Side-chain edits to a minibinder against pyridoxal phosphate homeostasis protein

The target is pyridoxal phosphate homeostasis protein from the Terrabacteria group. The site spans two helices and an adjoining loop, where hydrophobic side chains lie among glutamates and arginines.

Target sequence: MSIATNLAVIQKQIMASALKVNRDPASVKLIAVTKNVPAAGAIAAVAAGVADLGENRVQELCRKYPAVAGARWHMIGHLQSNKVKSVVGKVALVHSLDRWSLALELNRRSQEAGLVTPVLVQVNVAGEATKYGLPVDEVADFVAEAAALPGIAIQGLMTVAPLVEDPEEVRPVFRQLRQMAAQLKAVPGVKMEQLSMGMTNDFPVAIEEGSTMVRIGTAIFGSRQ

Starting binder, 86 residues: MRRVQRREILYSRNFKDLSREDRRFLRRFAKRVARYLQSIDEPEKYVLIRRGDLSVYMELKDGKLYVVVFKGVSLEEAKRRGRKLV

Computed backbone of the complex, before any changes:
């Protein structure tokens, strides 16, 4: 099936999930994950109406950025501090802020470039030892203190839920992220409005729990691409 | 690489006039900034932050972190004045 057809199916599912819980479907942004997708595929997604593209690796992002017009780029994968210079000025949002060295490097490179980099703080809600993200009990202090960095703008939280057979099993993960963001809305200097949560196997549940950004890859582009 | 020790973090005179909460924040933040600035290979090693009406210029120079606090001053002016003082 074509990229445009796949996108139409996914957009209908997003709409249905949002309406089920009386949410405006426009409050949910689809991020098309272009990991291992050639520039031609990303261009086709933009032509089909997708404005937001996500990348896991800085090298792929940098290669595609000049080739794909009309896209807002998201850095959704783990971002090494020594790659920050390559990303600042190219991305609309970094989803993967999970440590002080990254916060300080993003701040410095953004100030040097005369801009502010929007970020989401990545949280390891499920507590999986092999996963990135701040531990739950460290998030509040990190957000409150990182708000002092003028080169970044904290706009919300991100999480990657465990892979499970029944998506209902990860509903508590999404609910916890939403509840954490709600508690942090009072922190001066941050806009805790965005929740980046939900991927191909669990995005309807994530939307029901308040997701504002879902990250979908192979369901759009296919596995053989 | 030898980490900057507590006695090697030097605060401007008006630091003592800050609230207890702001002093605690800046002490913790300064340790993070020192570690970060030691890790980068740049000729100028500074961080500029904003907290409420405070603009704070932090510079690593000769193994010491200088923390200069400005109240009611823009980030640009705090950078300019902080560079002169350090």
């Amino acid at each position: 099936m074509s990229i445009a057809t796949n996108l139409a199916v996914i957009q209908k599912q997003i709409m249905a999930s949002a309406l089920k819980v009386n949410r405006d479907p426009a409050s949910v942004k689809l991020i098309a994950v272009t990991k291992n997708v050639p520039a031609a595929g990303a261009i086709a997604a933009v032509a089909a109406g997708v404005a937001d593209l996500g990348e896991n690796r800085v090298q792929e992002l940098c290669r595609k950025y000049p080739a794909v017009a009309g896209a807002r780029w998201h850095m959704i994968g783990h971002l090494q501090s020594n790659k920050v210079k390559s990303v600042v000025g190219k991305v609309a949002l970094v989803h993967s802020l999970d440590r002080w060295s990254l916060a300080l490097e993003l701040n410095r490179r953004s100030q040097e470039a005369g801009l502010v980099t929007p970020v989401l703080v990545q949280v390891n809600v499920a507590g999986e030892a092999t996963k990135y993200g701040l531990p739950v009990d460290e998030v509040a202090d990190f957000v409150a203190e990182a708000a002092a960095l003028p080169g970044i703008a904290i706009q919300g939280l991100m999480t990657v839920a465990p892979l499970v057979e029944d998506p209902e099993e990860v509903r508590p993960v999404f609910r916890q992220l939403r509840q954490m963001a709600a508690q942090l809305k009072a922190v001066p200097g941050v806009k805790m409005e965005q929740l980046s949560m939900g991927m191909t196997n669990d995005f309807p549940v994530a939307i029901e729990e308040g997701s504002t950004m879902v990250r979908i890859g192979t369901a759009i582009f296919g596995s053989r691409q | 690489m030898r980490r900057v020790q507590r006695r090697e973090i030097l605060y401007s005179r008006n630091f003592k006039d800050l609230s207890r909460e702001d002093r605690r924040f800046l002490r913790r933040f300064a340790k993070r900034v020192a570690r970060y600035l030691q890790s980068i290979d740049e000729p100028e090693k500074y961080v500029l932050i904003r907290r409420g009406d405070l603009s704070v210029y932090m510079e690593l120079k000769d193994g010491k972190l200088y923390v200069v606090v400005f109240k009611g001053v823009s980030l640009e002016e705090a950078k300019r004045r902080g560079r002169k003082l350090v």

The binder's second helix lays Phe25, Arg28, Phe29, Arg32 and Tyr36 across the target surface around Trp100, Leu104 and Glu145. The following loop brings Ile40 and Glu42 to target Arg108. Ile49 and Arg50, on the binder's second strand, meet target Ala148, and Leu75, on its third helix, rests against target Pro150.

Every structure and effect on binding here is computed, not measured. Each design is made from, and compared with, the best design so far, and edited residues always belong to the binder.

1. Phe25→Tyr with Ile40→Leu gives much lower predicted affinity than the start. Tyr25 keeps the packing against target Glu145 and Ala148 and adds a hydrogen bond to the Glu145 backbone, while Leu40 still lies against target Arg108. Binder Phe29 gains contact with target Leu104, but binder Glu42 stops packing against Arg108. These modest shifts do not explain so large a drop.

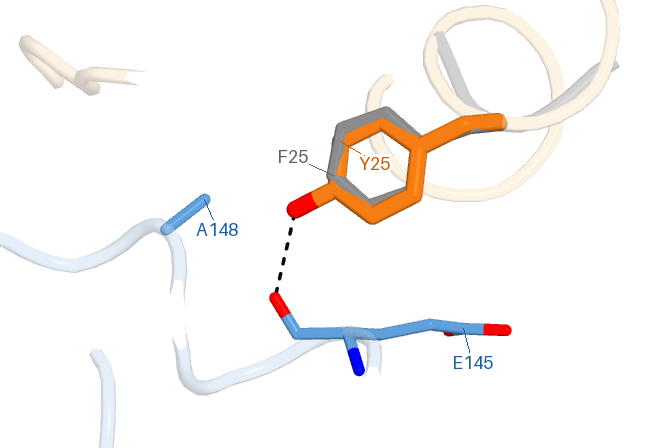
Phe25→Tyr beside target Glu145 and Ala148, with the old side chain in gray, the new one in orange and target residues in blue. These views use one predicted model apiece and draw its polar contacts as dashes; only those that persist from model to model count as bonds in the text.

2. Phe29→Leu with Arg32→Tyr underperforms in silico. Phe29 reaches target Trp100, Glu145 and Leu149, whereas the smaller leucine reaches only Trp100. Tyr32 stays against Trp100 but, being neutral, cannot replace arginine's salt bridge to Glu145. Either loss could be responsible.

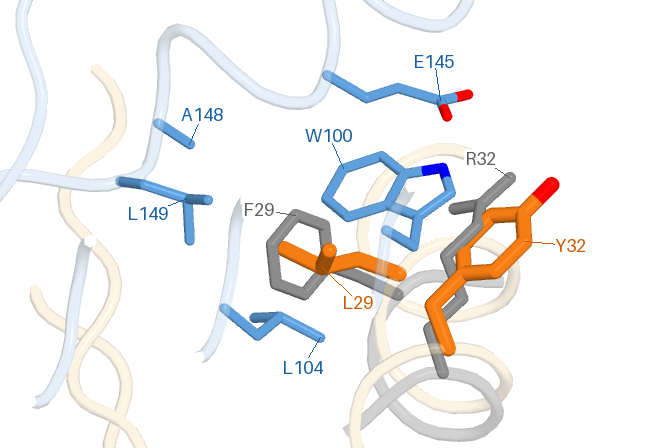
Phe29→Leu and Arg32→Tyr near target Trp100, Glu145 and Leu149.

3. Phe29→Tyr with Arg32→Lys is predicted to diminish binding sharply. Tyr29 retains the phenylalanine's partners, adds target Ala148 and hydrogen-bonds to the backbone of target Glu145. Lys32 preserves both the Trp100 packing and the Glu145 salt bridge. The contacts show no obvious fault, though burying a hydroxyl may cost more than its hydrogen bond returns.

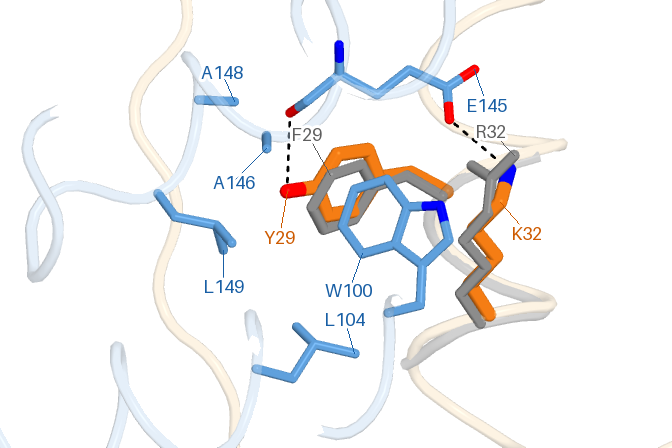
Phe29→Tyr and Arg32→Lys with target Trp100, Glu145, Ala148 and Leu149.

4. The combination of Phe29→Tyr, Arg32→Thr, Glu42→Trp and Leu75→Val is computed to be highly unfavorable. No reliable binding arrangement emerges, so the new contacts are unknown. The edits remove the charges that paired position 32 with target Glu145 and position 42 with target Arg108 and Arg109, which plausibly loosens both ends of the interface.

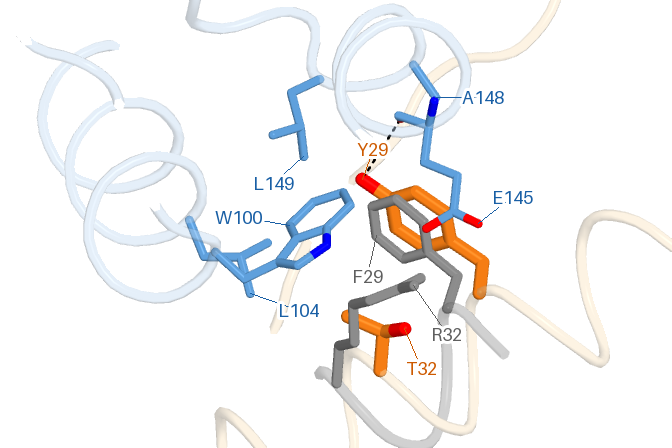
Phe29→Tyr and Arg32→Thr near target Trp100, Leu104 and Glu145.

5. With Arg32→Val and Val33→Trp, predicted affinity is far lower, and the binder cannot be placed with confidence. Valine cannot form the salt bridge to target Glu145. Val33, also on the second helix, only grazes target Leu104, but a light contact need not mean there is room for tryptophan.

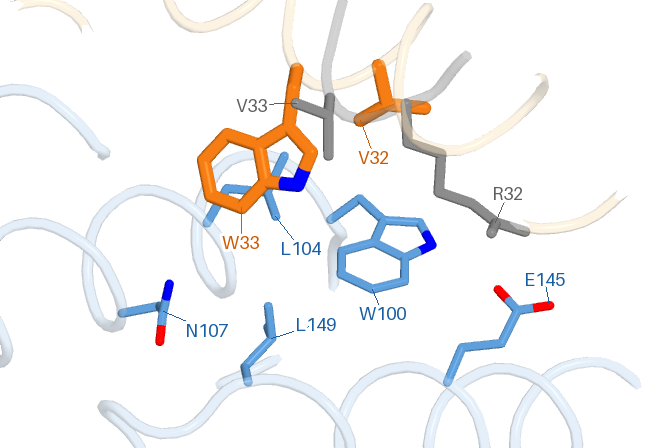
Arg32→Val and Val33→Trp alongside target Trp100, Leu104 and Glu145.

6. A design carrying Phe29→Trp, Tyr36→Asp, Ile40→Tyr and Arg50→Tyr underperforms badly in silico, and it sits differently on the target. Trp29 touches target Trp100 and Leu104. Asp36 leaves the tyrosine's partners, target Leu104, Glu105 and Arg108, and hydrogen-bonds to the backbone of Trp100 and Ser101. Tyr40 moves to target His78 and Arg99, and position 50 loses its backbone hydrogen bond to target Ala148. The new contacts apparently do not make up for the old.

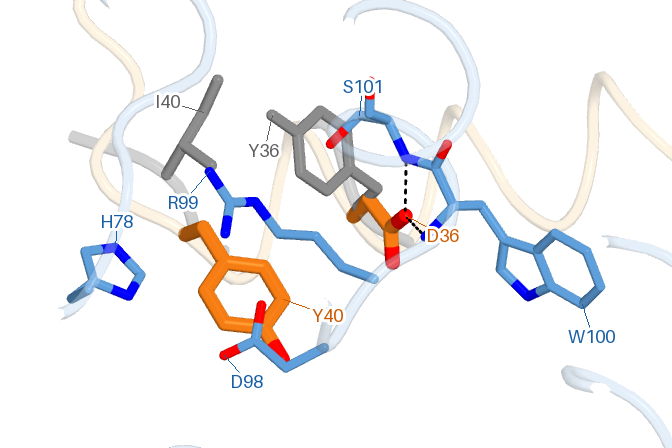
Tyr36→Asp and Ile40→Tyr near target His78, Arg99, Trp100 and Ser101, with the old binder laid onto the new pose.

7. Arg28→Lys, Arg32→Asp, Val33→Thr and Ile40→Lys together are predicted to diminish binding greatly, leaving no dependable model of the complex. Charge repulsion is a reasonable suspect: in the starting arrangement, Asp32 would face target Glu145 and Lys40 would face target Arg108.

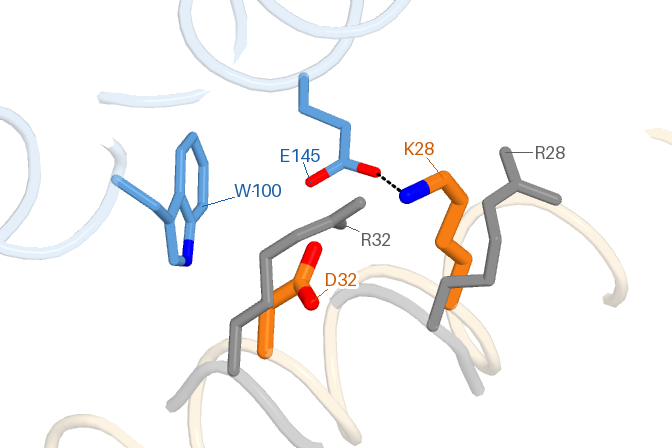
Arg32→Asp and Arg28→Lys with target Trp100 and Glu145.

8. For Phe29→His, Val33→Leu, Ile40→Leu and Glu42→Arg, predicted affinity is much lower and the binder's position is uncertain. Histidine puts a polar ring where phenylalanine met target Trp100 and Leu149. Arginine at 42 would turn attraction to target Arg108 and Arg109 into repulsion. Either could matter, but neither is tested alone.

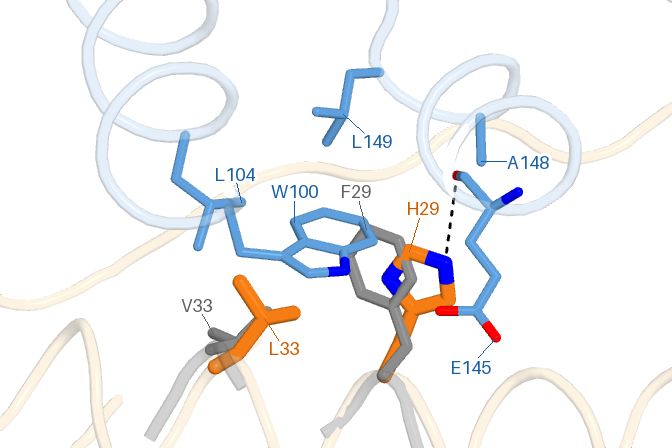
Phe29→His and Val33→Leu near target Trp100, Leu104 and Leu149.

9. Pairing Arg28→Tyr with Phe29→Ile is computed to be strongly unfavorable. Tyr28 trades a salt bridge to target Glu145 for packing against that residue and Trp100, while Ile29 keeps only Trp100. Binder Arg32 also loses its bridge to Glu145. Leaving that carboxylate without its positive partners probably contributes, as may the reduced packing at 29.

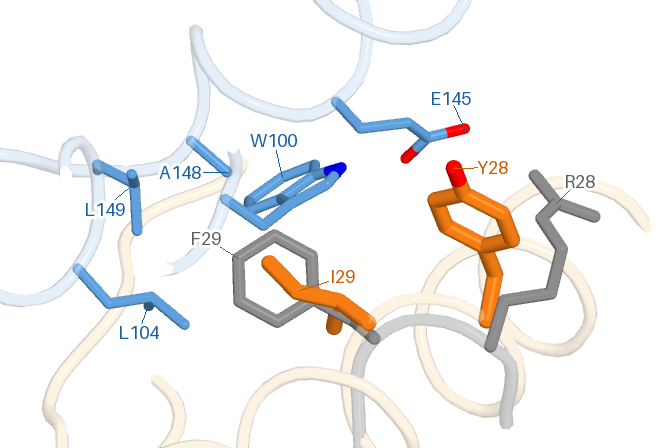
Phe29→Ile and Arg28→Tyr beside target Trp100, Glu145 and Leu149.

10. Glu21→Lys with Arg32→His outperforms the start in silico, and both edits are carried forward in the new best design so far. His32 gives up the salt bridge to target Glu145 but keeps the packing against target Trp100 and adds a hydrogen bond to it. A compact polar ring may suit this tryptophan well. Position 21, on the second helix, has no lasting target contact either way, but its charge reversal could act at a distance, so the credit belongs to the pair.

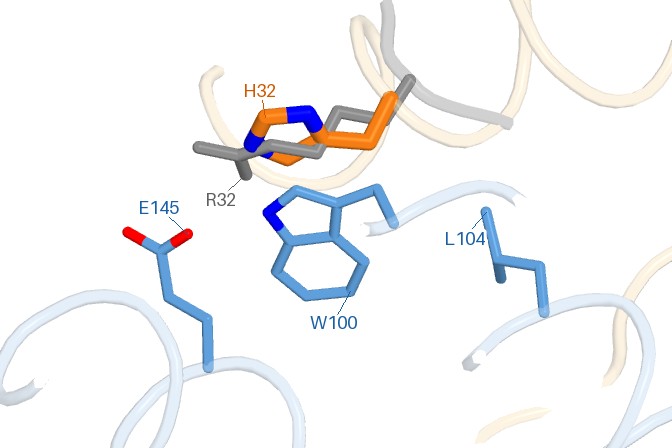
Arg32→His with target Trp100, Leu104 and Glu145.

11. Adding Arg28→His, Val33→Ala, Tyr36→Phe and Glu42→Asn lowers predicted affinity. His28 replaces the salt bridge to target Glu145 with a hydrogen bond and packing, and Ala33 still just brushes target Leu104. Phe36 stays packed but loses the hydrogen bonds to target Glu105 and Arg108, while Asn42 loses the bridges to Arg108 and Arg109. Binder Phe29 also exchanges its Glu145 contact for Leu104. The weakened polar network is a likely cause.

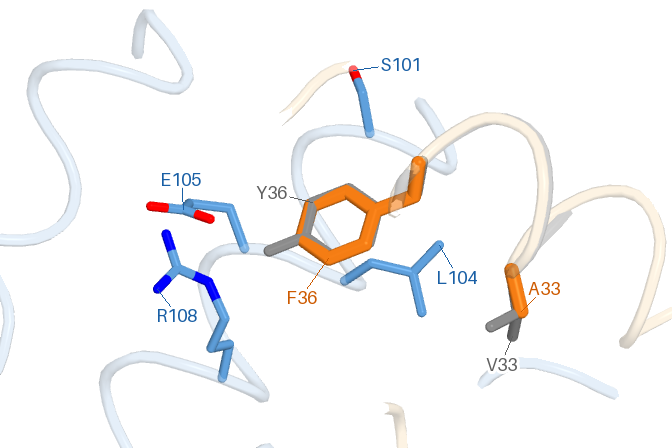
Tyr36→Phe and Val33→Ala near target Leu104, Glu105 and Arg108.

12. The set Phe29→Tyr, Tyr36→Phe, Leu48→Met and Leu75→Ile underperforms by a wide margin in silico, with no trustworthy pose. It removes the hydroxyl at 36, reshapes the side chain facing target Pro150 and alters second-strand Leu48, which only skims target Asn107, Gln111 and Pro150. Tyrosine at 29 again accompanies a large drop, though always alongside other edits.

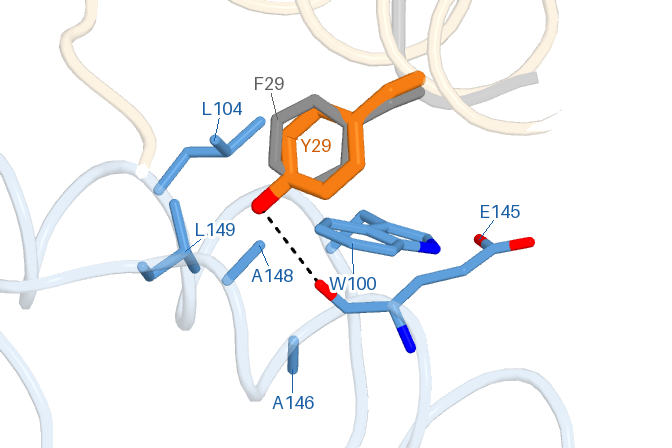
Phe29→Tyr among target Trp100, Leu104, Glu145 and Leu149.

13. Tyr36→Met, Glu42→Asp, Leu48→Ile and Arg50→Tyr are jointly predicted to diminish binding severely. The complex is too uncertain to read contacts from. Methionine lacks the hydroxyl that can bond to target Glu105 and Arg108, and aspartate, although still negative, may be too short to serve target Arg108 and Arg109 as glutamate does.

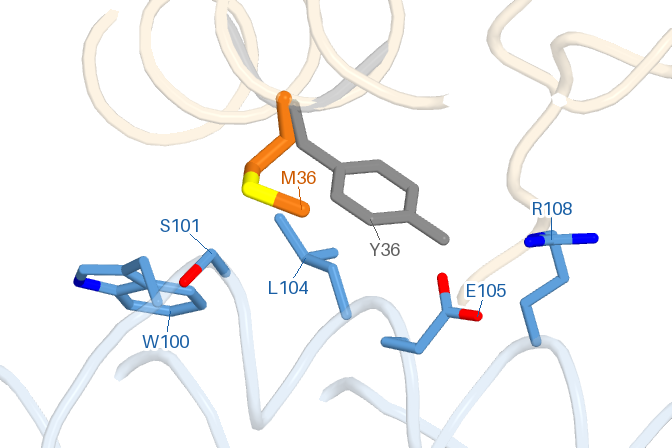
Tyr36→Met near target Leu104, Glu105 and Arg108, with the variant laid onto the earlier design's pose.

14. With Arg28→Lys, Val33→Thr, Ile40→Leu and Leu48→Asn, predicted affinity is far lower. Lys28 bridges to target Asp141 as well as Glu145, Leu40 stays on target Arg108, and Thr33 and Asn48 remain marginal contacts. Binder Glu42, however, stops packing against Arg108, as in the first design with Leu40, and lies near the like charge of target Glu112. That shift may hurt, as may making two hydrophobic positions polar.

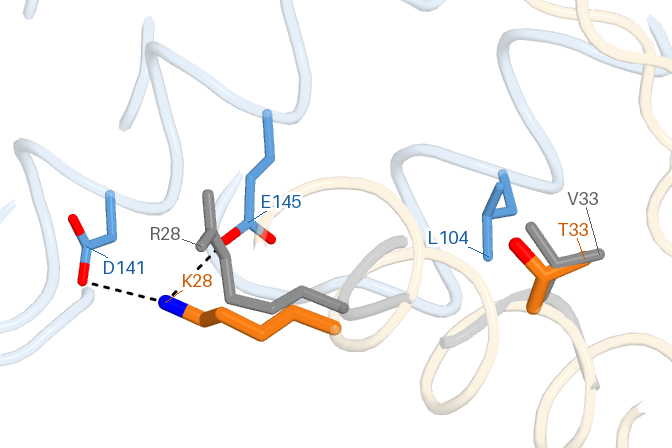
Arg28→Lys and Val33→Thr with target Leu104, Asp141 and Glu145.

15. Glu8→Asp, Phe29→Met, Met58→Leu and Leu85→Glu together are predicted to boost binding, so all four pass into the best design so far. Met29 lets go of target Leu149 but holds Trp100 and Glu145, where leucine and isoleucine held only Trp100. Binder Arg28 also gains packing against Glu145. A flexible, unbranched chain may fit this spot better. Positions 8 (a loop), 58 (third strand) and 85 (third helix) have no persistent target contact, but could contribute through the binder's fold or charge.

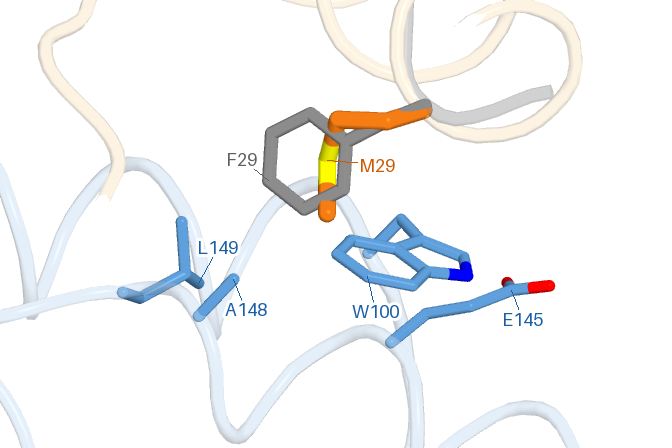
Phe29→Met beside target Trp100, Glu145, Ala148 and Leu149.

16. The combination of Phe25→Trp, Met29→Ile, Glu42→Gln and Ile49→Val is computed to be very unfavorable. Trp25 and Val49 keep their predecessors' partners. Ile29 loses target Glu145, and neutral Gln42 lies against target Arg108 without the salt bridges to it and Arg109. Since glutamine is nearly the same shape as glutamate, the lost charge is a plausible culprit, along with the shorter reach at 29.

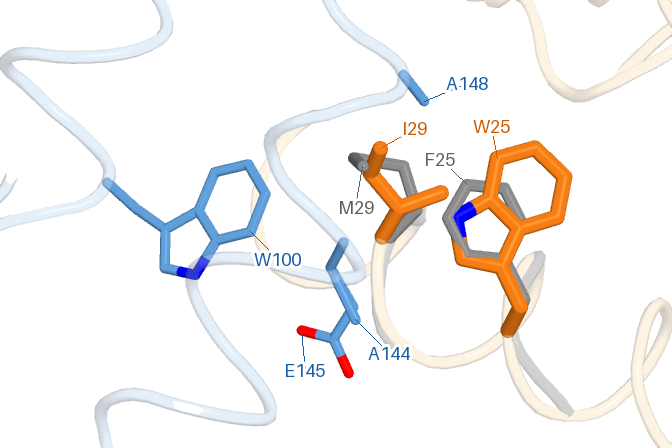
Met29→Ile and Phe25→Trp near target Trp100, Glu145 and Ala148.

17. Tyr36→Phe with Arg50→Tyr underperforms in silico. Tyr50 keeps the hydrogen bond to target Ala148, which runs between backbones and needs no particular side chain. Phe36 packs against target Leu104, Glu105 and Arg108 but no longer hydrogen-bonds to them. Binder Glu42 also loses its bridge to target Arg109, and binder Val47 its contact with Leu104, suggesting that the hydroxyl helps organize this region.

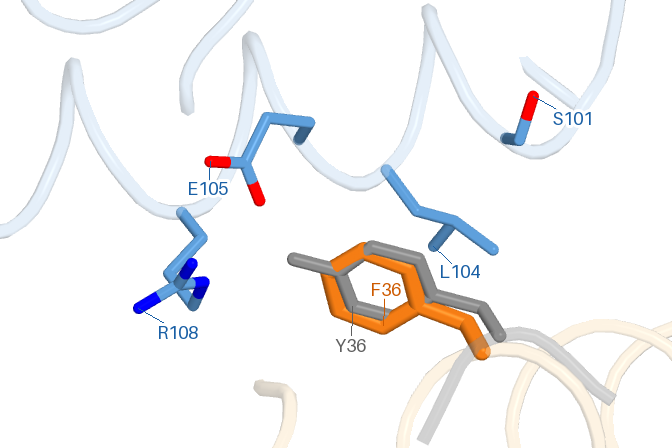
Tyr36→Phe with target Ser101, Leu104, Glu105 and Arg108.

18. Val33→Phe with Ile49→Phe gives much lower predicted affinity. Phe33 now packs against target Leu104 and Leu149, while Phe49, like isoleucine, meets only target Ala148. Binder Val47 loses its contact with Leu104. The larger rings may crowd the binder's helix and strand, although the contacts alone do not account for the size of the drop.

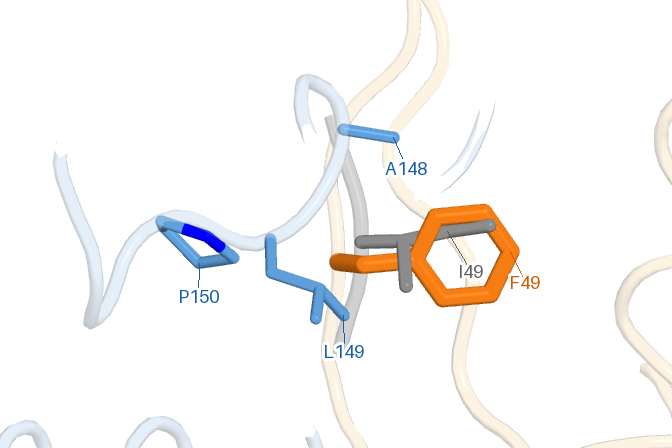
Ile49→Phe beside target Ala148, Leu149 and Pro150.

The overall best is design 15, whose predicted affinity is far higher than that of the start and whose interface is modelled with confidence. It carries Glu8→Asp, Glu21→Lys, Phe29→Met, Arg32→His, Met58→Leu and Leu85→Glu.

Final sequence: MRRVQRRDILYSRNFKDLSRKDRRFLRRMAKHVARYLQSIDEPEKYVLIRRGDLSVYLELKDGKLYVVVFKGVSLEEAKRRGRKEV

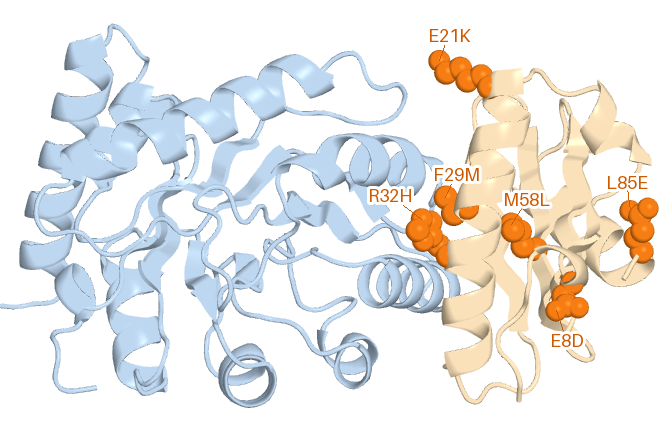
The whole final complex, with the target in pale blue, the binder in pale orange and side chains that differ from the start as orange spheres.

Against this target, the predictions favor a helix that combines close packing with well-placed polar groups. Binder Phe25 covers target Glu145 and Ala148, and a positive Arg28 pairs with target Asp141 and Glu145. A flexible hydrophobic Met29 spans target Trp100 and Glu145, while His32 both packs against and hydrogen-bonds to Trp100. Those last two choices each arrived with other edits, so their individual value is inferred.

At the other end, the predictions favor tyrosine at binder position 36, with its ring on target Leu104 and hydrogen bonds to Glu105 and Arg108. They also favor Ile40 against target Arg108 and a negative Glu42 paired with Arg108 and Arg109. Aliphatic binder residues Val47, Ile49 and Leu75 cover target Leu104, Ala148 and Pro150 respectively, and the backbone of binder residue 50 bonds to that of Ala148.

The computed results argue against removing the charge at binder position 28 or 42, dropping the hydroxyl at 36, or facing target charges with like ones. They also disfavor designs with branched aliphatic side chains or polar rings at 29, or bulky aromatics at 33. Extra contacts alone are a poor guide, since several designs gain a hydrogen bond, a salt bridge or new packing and still have much lower predicted affinity.